The target is a member of the nuclear transport factor 2 protein family, and the binder is a nanobody.

Target sequence: MDVYSFWNDTLAQDAVKIRKYFHEDAYINWHDTNEHFILEEFIIANCEYPDKWNGKVEKVLEFGNLVITVTHVYAINKPLSFHVVSFISLKDDKIISIDEYWGEDDDVPQWRLDKHIGKPIK

Starting nanobody: EVQLLESGGGEVQPGGSLRLSCAASGFTLEDYIMHWYRQAPGKQREWVSTIYRDDFLQYAESVKGRFTISRDNAKNTLYLQMSSLRAEDTAVYYCARIDKKRPEGTVWGQGTLVTVKP

Co-folded model of the target and the binder:
Amino acid sequence: MDVYSFWNDTLAQDAVKIRKYFHEDAYINWHDTNEHFILEEFIIANCEYPDKWNGKVEKVLEFGNLVITVTHVYAINKPLSFHVVSFISLKDDKIISIDEYWGEDDDVPQWRLDKHIGKPIK
Amino acid sequence: EVQLLESGGGEVQPGGSLRLSCAASGFTLEDYIMHWYRQAPGKQREWVSTIYRDDFLQYAESVKGRFTISRDNAKNTLYLQMSSLRAEDTAVYYCARIDKKRPEGTVWGQGTLVTVKP
């Protein structure tokens, strides 16, 4: 399963192509909002999500039938930017489950800036 | 005290260029996500561009390819290089440090007027 193609199709909100990556009985968990989706619910949540999106897969780790991706996802016409970690479980080269942890790219809280701790990663 | 002071606005012909500056005082500009917004007469303030702490850059579709956001950390100054200017770019341009969780912590500059002649 090509995770780069999967992310491209997911961000393009292409429902027909997205379905082809999954088993019919697959589920998807968004842990940041405590939401559990069956496949067709995930298709709605993703493909009817407002605005247009782009992204880049920054890391891929493969452990047999488990693939972990870190993806930078950002809005095309809004100042919104996220990093998401996705745990993708495969069976027969198709997705049987995804567990995702979304975090918005945000400012450092003032109290840490005041303490002069932490440097930018890059 | 935290302040933002824009400069560099003016009148320009269509197709022309301007560089806007935003001098920051009272804080280290590179520690924050910084934005440019603009407001045309009678319209809502609209997002133009953002520079993140890791130098990831975002642009509104209406300005992408024509405007460039940058900063000079030694001068504590944010820039917006504008080229291929159009009549619809006429607006007051603001730099901002947005606090999404505590709106009272958001800092705006006074604005600088850019006028693109018809």

The site consists mainly of target loops I76–P79, D105–V108 and G118–I121, neighbouring strand residues including H72, Y74, S81 and E104, and helical Q110 and L113. Numbering runs sequentially along each chain, without an antibody scheme.

Every structure and outcome here is computed, and none is measured. Each variant makes substitutions in the incumbent, the best nanobody so far, and these carry forward only if it becomes the new incumbent.

## Variant 1

Do T50→N, Y52→T and D54→Y give the target a stronger partner than the starting nanobody?

Result: No, a far weaker one is predicted. In the incumbent's CDR2, T50 grazes target P79, Y52 rests on target S81 and D105, and D54 lies against target K122. The variant cannot be placed reliably. Losing the tyrosine ring may matter, but the three effects cannot be separated.

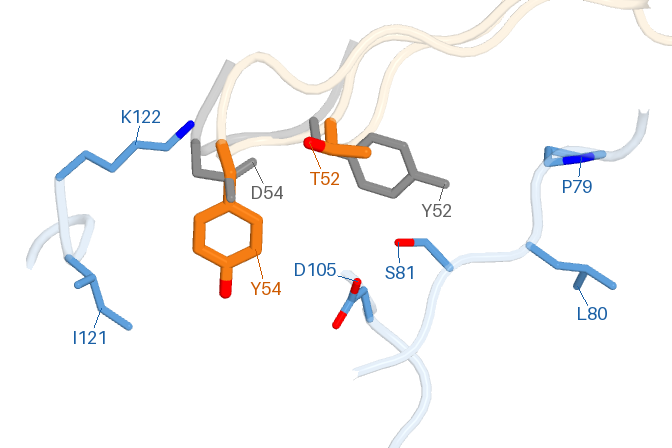
D54→Y and Y52→T, with old side chains gray, new ones orange, and target residues including S81, D105 and K122 blue. Throughout, dashed lines are the polar contacts of just the one model drawn; some don't hold up in repeat predictions, and the text doesn't count them.

## Variant 2

Do D31→V, H35→W and Y59→R strengthen binding?

Result: No, predicted binding gets much weaker. CDR1's D31 originally meets target L113, while binder H35 and Y59 only brush target P79 and I76, respectively. No dependable complex emerges afterwards. Light contact need not mean spare room, and tryptophan may be too bulky here.

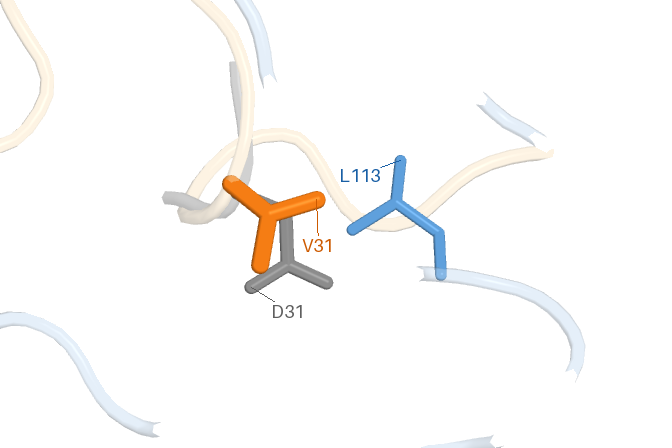
D31→V beside target L113.

## Variant 3

With Q58→N and T106→S, would the binder hold on more firmly?

Result: No, far less firmly in the prediction, with no settled placement. CDR2's Q58 hydrogen-bonds to the target backbone at A75, K78 and L80, whereas CDR3's T106 makes no steady contact. Asparagine keeps the amide but is one carbon shorter, so it may fail to reach that backbone.

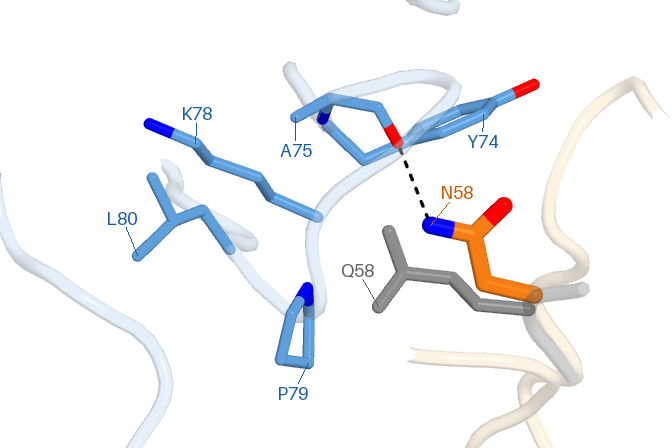
Q58→N with target A75, K78, P79 and L80.

## Variant 4

Which word fits binding after H35→F, T50→W and K100→F: stronger or weaker?

Result: Weaker, by a large predicted margin. CDR3 gives up the charge behind K100's salt bridge to target E104, and larger rings replace two binder residues that skim target P79. Lost charge pairing or crowding could be responsible, but the modelled arrangement is too uncertain to tell.

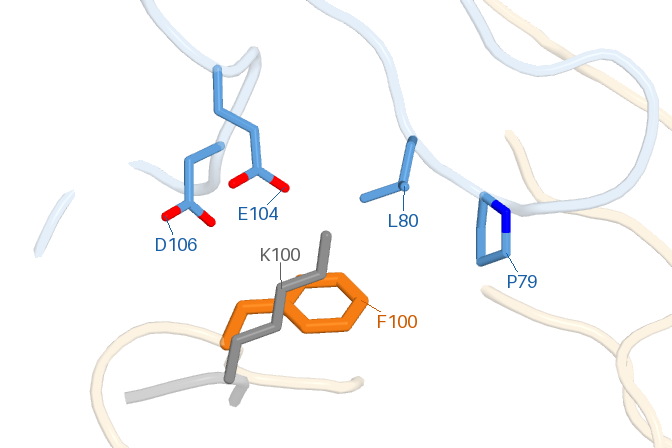
K100→F, laid onto the incumbent's pose, near target E104 and D106.

## Variant 5

Do I33→H and Q58→I improve recognition of the target?

Result: No, predicted recognition worsens sharply, and no trustworthy pose remains. CDR1's I33 originally sits against target D106 and D107, with a backbone hydrogen bond to the latter. Histidine may fit that spot poorly, while isoleucine at binder position 58 cannot supply glutamine's side-chain hydrogen bonds.

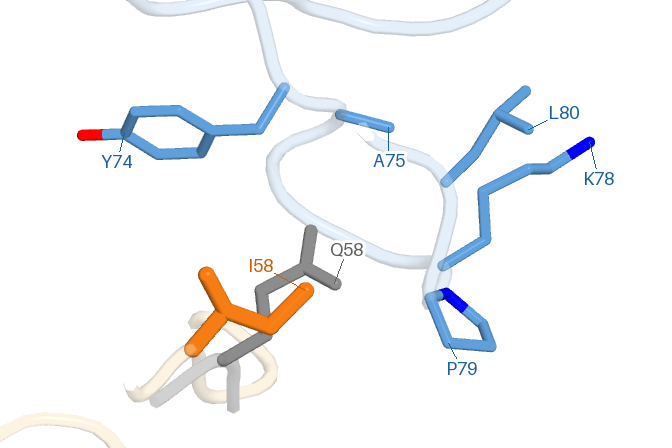
Q58→I with target A75, K78, P79 and L80.

## Variant 6

Does Y52→L make the nanobody a stronger partner?

Result: No, it is predicted to be a far weaker one. The incumbent's ring lies on target S81 and D105, and this substitution alone leaves the binder without a convincing placement. Leucine is hydrophobic but smaller and branched, which suggests that the position needs a broad, flat side chain.

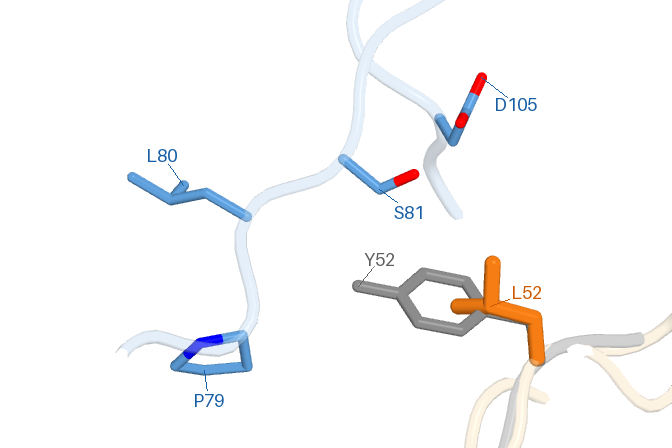
Y52→L, laid onto the incumbent's pose, near target S81 and D105.

## Variant 7

Does Q58→H strengthen binding?

Result: Yes, predicted binding strengthens, and this becomes the incumbent. Histidine retains the contact with target P79 and the hydrogen bonds to the A75 and K78 backbone. It loses the bond to target L80 but gains packing against Y74. A ring that can also hydrogen-bond plausibly suits this mix of aromatic surface and exposed backbone.

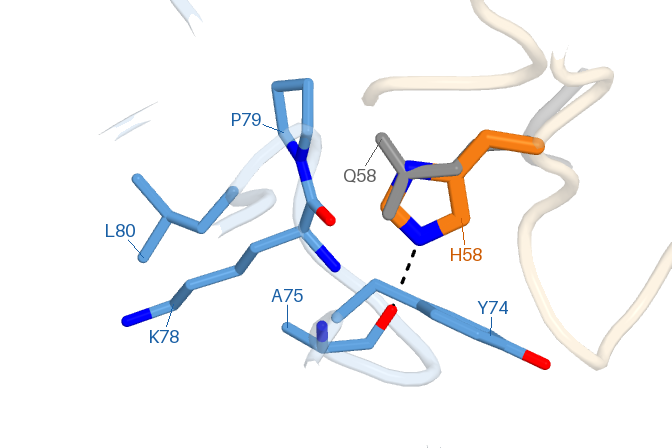
Q58→H with target Y74, A75, K78 and P79.

## Variant 8

Would Y32→I and D99→N give a firmer hold?

Result: No, the modelled hold is looser. CDR1's Y32 hydrogen-bonds to target Q110 and leans on L113, whereas isoleucine only grazes target D107 and L113. Binder R97 picks up a bond to Q110, but binder D54 leaves target K122. Position 99 in CDR3 has no steady contact either way, so the tyrosine's loss is the likelier cause, though it is not isolated.

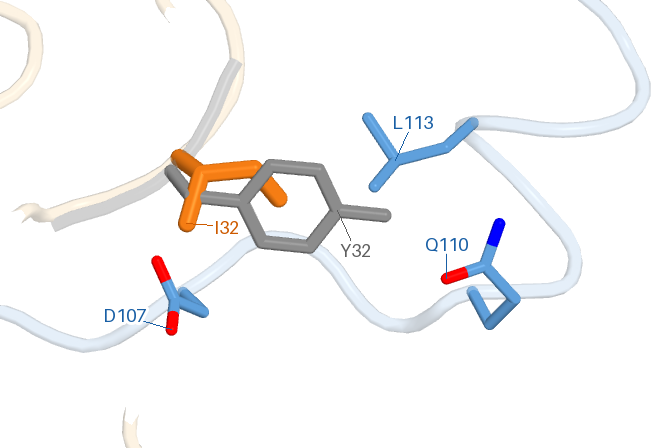
Y32→I with target D107, Q110 and L113.

## Variant 9

Is binding stronger or weaker with D31→L and G105→Q?

Result: Neither; it is predicted to be about equal, so the incumbent stays. Leucine meets target L113 as aspartate does, and binder position 105, in CDR3, still lacks a lasting contact. Binder D54 loses its contact with target K122, which hints that this one is dispensable.

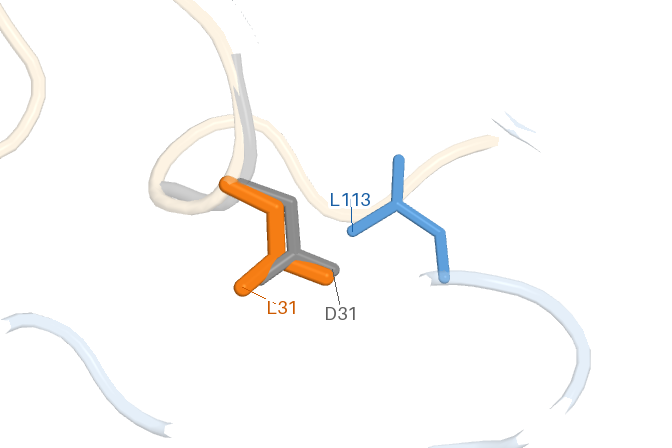
D31→L beside target L113.

## Variant 10

Do D31→L, D54→N and H58→N confer better recognition?

Result: No, computed recognition is far worse, with no reliable bound arrangement. The incumbent's D31 and D54 touch target L113 and K122, and its H58 engages target Y74, P79 and nearby backbone. Suspicion falls on asparagine at 58, shared with variant 3, although neither variant tests it alone.

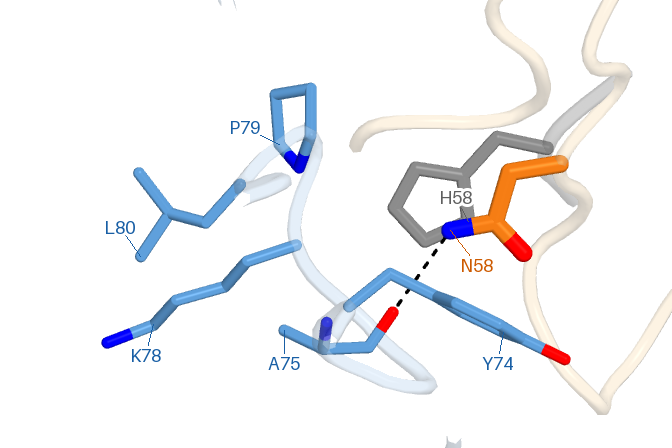
H58→N with target Y74, A75, K78 and P79.

## Variant 11

Does the target gain a stronger partner from D31→R and K100→R?

Result: No, a weaker one is expected. Binder R31 still meets target L113, binder R100 keeps the salt bridge to target E104, and binder Y52 adds a hydrogen bond to the target's P79 backbone. These contacts do not explain the decline.

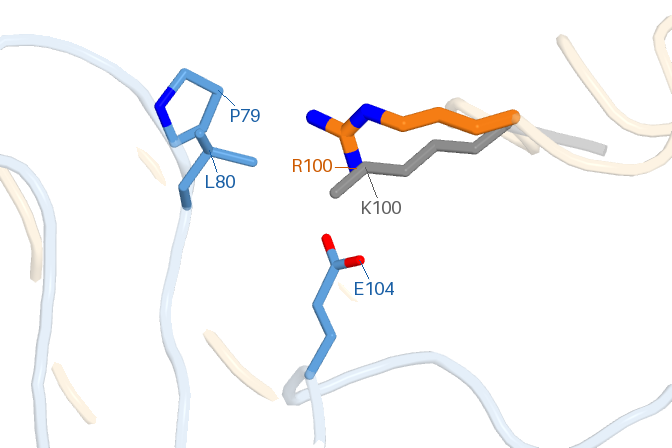
K100→R with target P79, L80 and E104.

## Variant 12

Is binding strengthened by F56→E and K100→I?

Result: No, modelled binding is much weaker, and the pose becomes uncertain. CDR2's F56 originally nestles against target H72 and Y74, and binder K100 pairs with target E104. The substitutions put a charge at an aromatic patch and remove one from a salt bridge, and either could be costly.

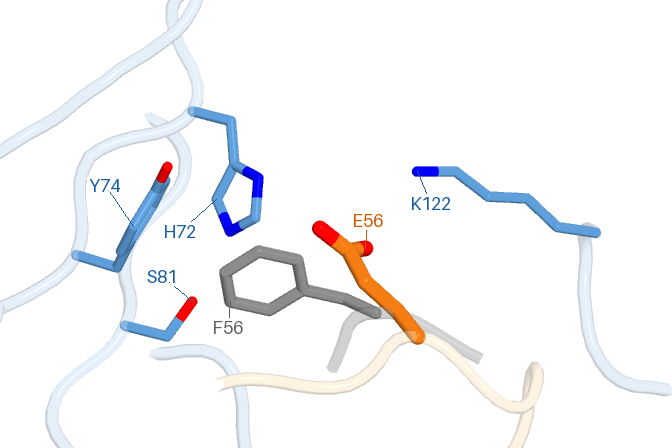
F56→E near target H72 and Y74.

## Variant 13

With Y32→I and Y52→W, would the binder grip more firmly?

Result: Yes, the predicted grip is firmer, and both substitutions join H58 in the new incumbent. Binder Y52 rests only on target S81 in the outgoing incumbent, whereas tryptophan spans P79, L80, S81 and D105. Binder I32 contacts target L113, and binder R97 takes over the hydrogen bond to target Q110. Binder D31 shifts from target L113 to P120, and binder D54 leaves target K122.

The larger ring probably drives the gain, since Y32→I also appears in the poorer variant 8, but tryptophan is not tested alone.

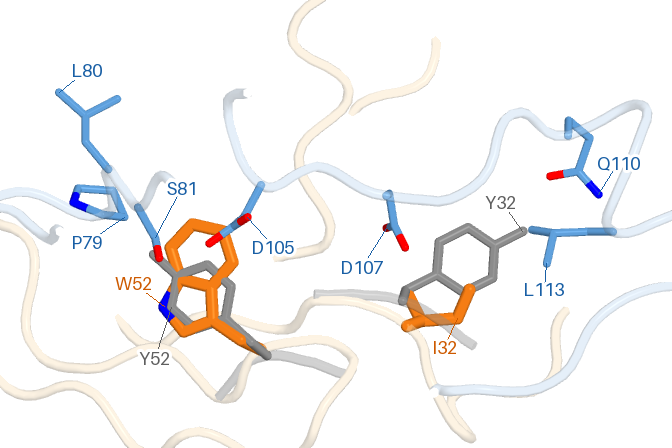
Y52→W and Y32→I with target P79, L80, S81, D105, Q110 and L113.

## Variant 14

Stronger or weaker: which describes binding with I32→H and R53→E?

Result: Much weaker, as modelled. CDR2's R53 lies against target V108 and P120, while its replacement puts a negative charge near target D107, where repulsion is likely. Histidine at binder position 32 turns packing on target L113 into a glancing touch. Binder R97 also loses target Q110, and binder D31 moves from target P120 back to L113.

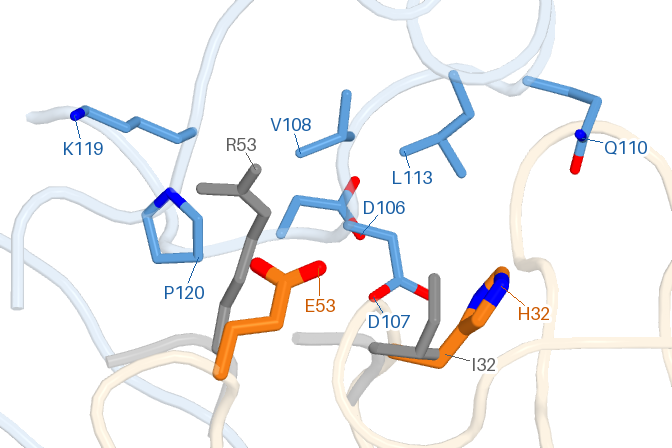
R53→E and I32→H with target D107, V108, L113 and P120.

## Variant 15

Does R97→Q improve recognition?

Result: No, predicted recognition is about the same, and the incumbent keeps arginine. CDR3 loses its hydrogen bond to target Q110, while binder H35 and R53 gain contacts with target P79 and D107, respectively. Either the bond contributes little or the new packing offsets it.

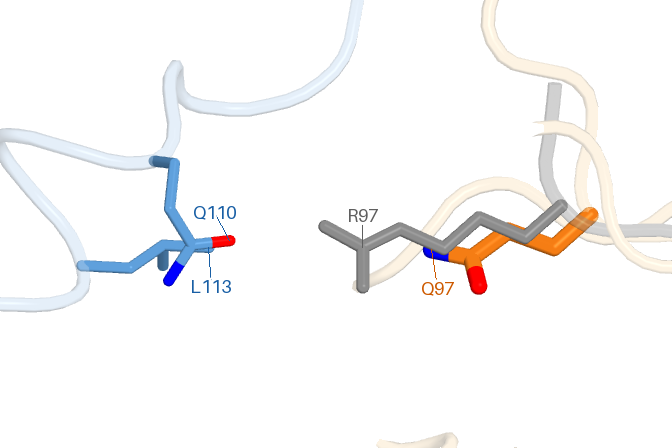
R97→Q near target Q110 and L113.

## Variant 16

Do D31→L, D99→N and G105→Q yield a stronger partner?

Result: Yes, a stronger partner is predicted, and all three carry forward. Binder D31 touches target P120, whereas leucine reaches both L113 and P120, a nonpolar pair suited to it. Binder positions 99 and 105 make no steady contact before or after. Leucine is the plausible contributor, but it is not isolated, and variant 9 suggests that any benefit depends on the surrounding substitutions.

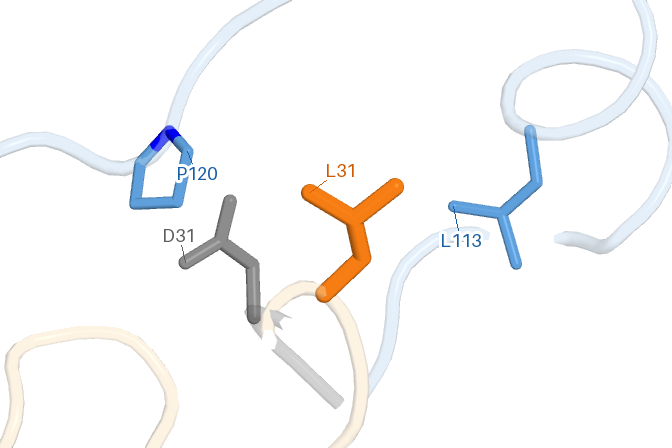
D31→L with target L113 and P120.

## The resulting design

Variant 16 is the best overall and is predicted to bind far better than the start. It carries D31→L, Y32→I, Y52→W, Q58→H, D99→N and G105→Q.

Final sequence: EVQLLESGGGEVQPGGSLRLSCAASGFTLELIIMHWYRQAPGKQREWVSTIWRDDFLHYAESVKGRFTISRDNAKNTLYLQMSSLRAEDTAVYYCARINKKRPEQTVWGQGTLVTVKP

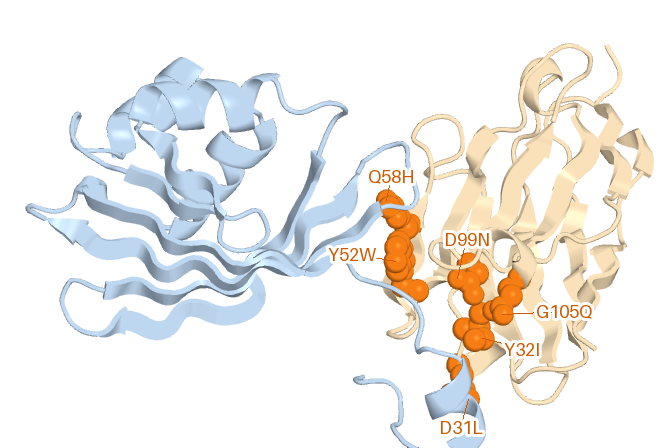
The whole final complex, with the target pale blue, the binder pale orange, and side chains that differ from the start as orange spheres.

## What this target wants

The predictions favor rings in CDR2. The clearest evidence is at binder position 58, where histidine combines packing on target Y74 and P79 with hydrogen bonding to backbone, and at 52, where leucine fares badly and the best design has tryptophan. Binder F56 covers target H72 and Y74, while framework W47 and E61, never varied, hold the target's I76–P79 loop.

Around this core, the favored design has nonpolar L31 against target L113 and P120, and I33 along target D106 and D107. It also keeps positive residues by the target's acidic stretch: binder K100 pairs with E104, and binder R53 sits near D107. Binder R97's hydrogen bond appears replaceable.

The predictions argue against shrinking binder position 52. Less directly, from combined substitutions, they disfavor asparagine or isoleucine at 58, glutamate at 53 or 56, and hydrophobic residues at 100.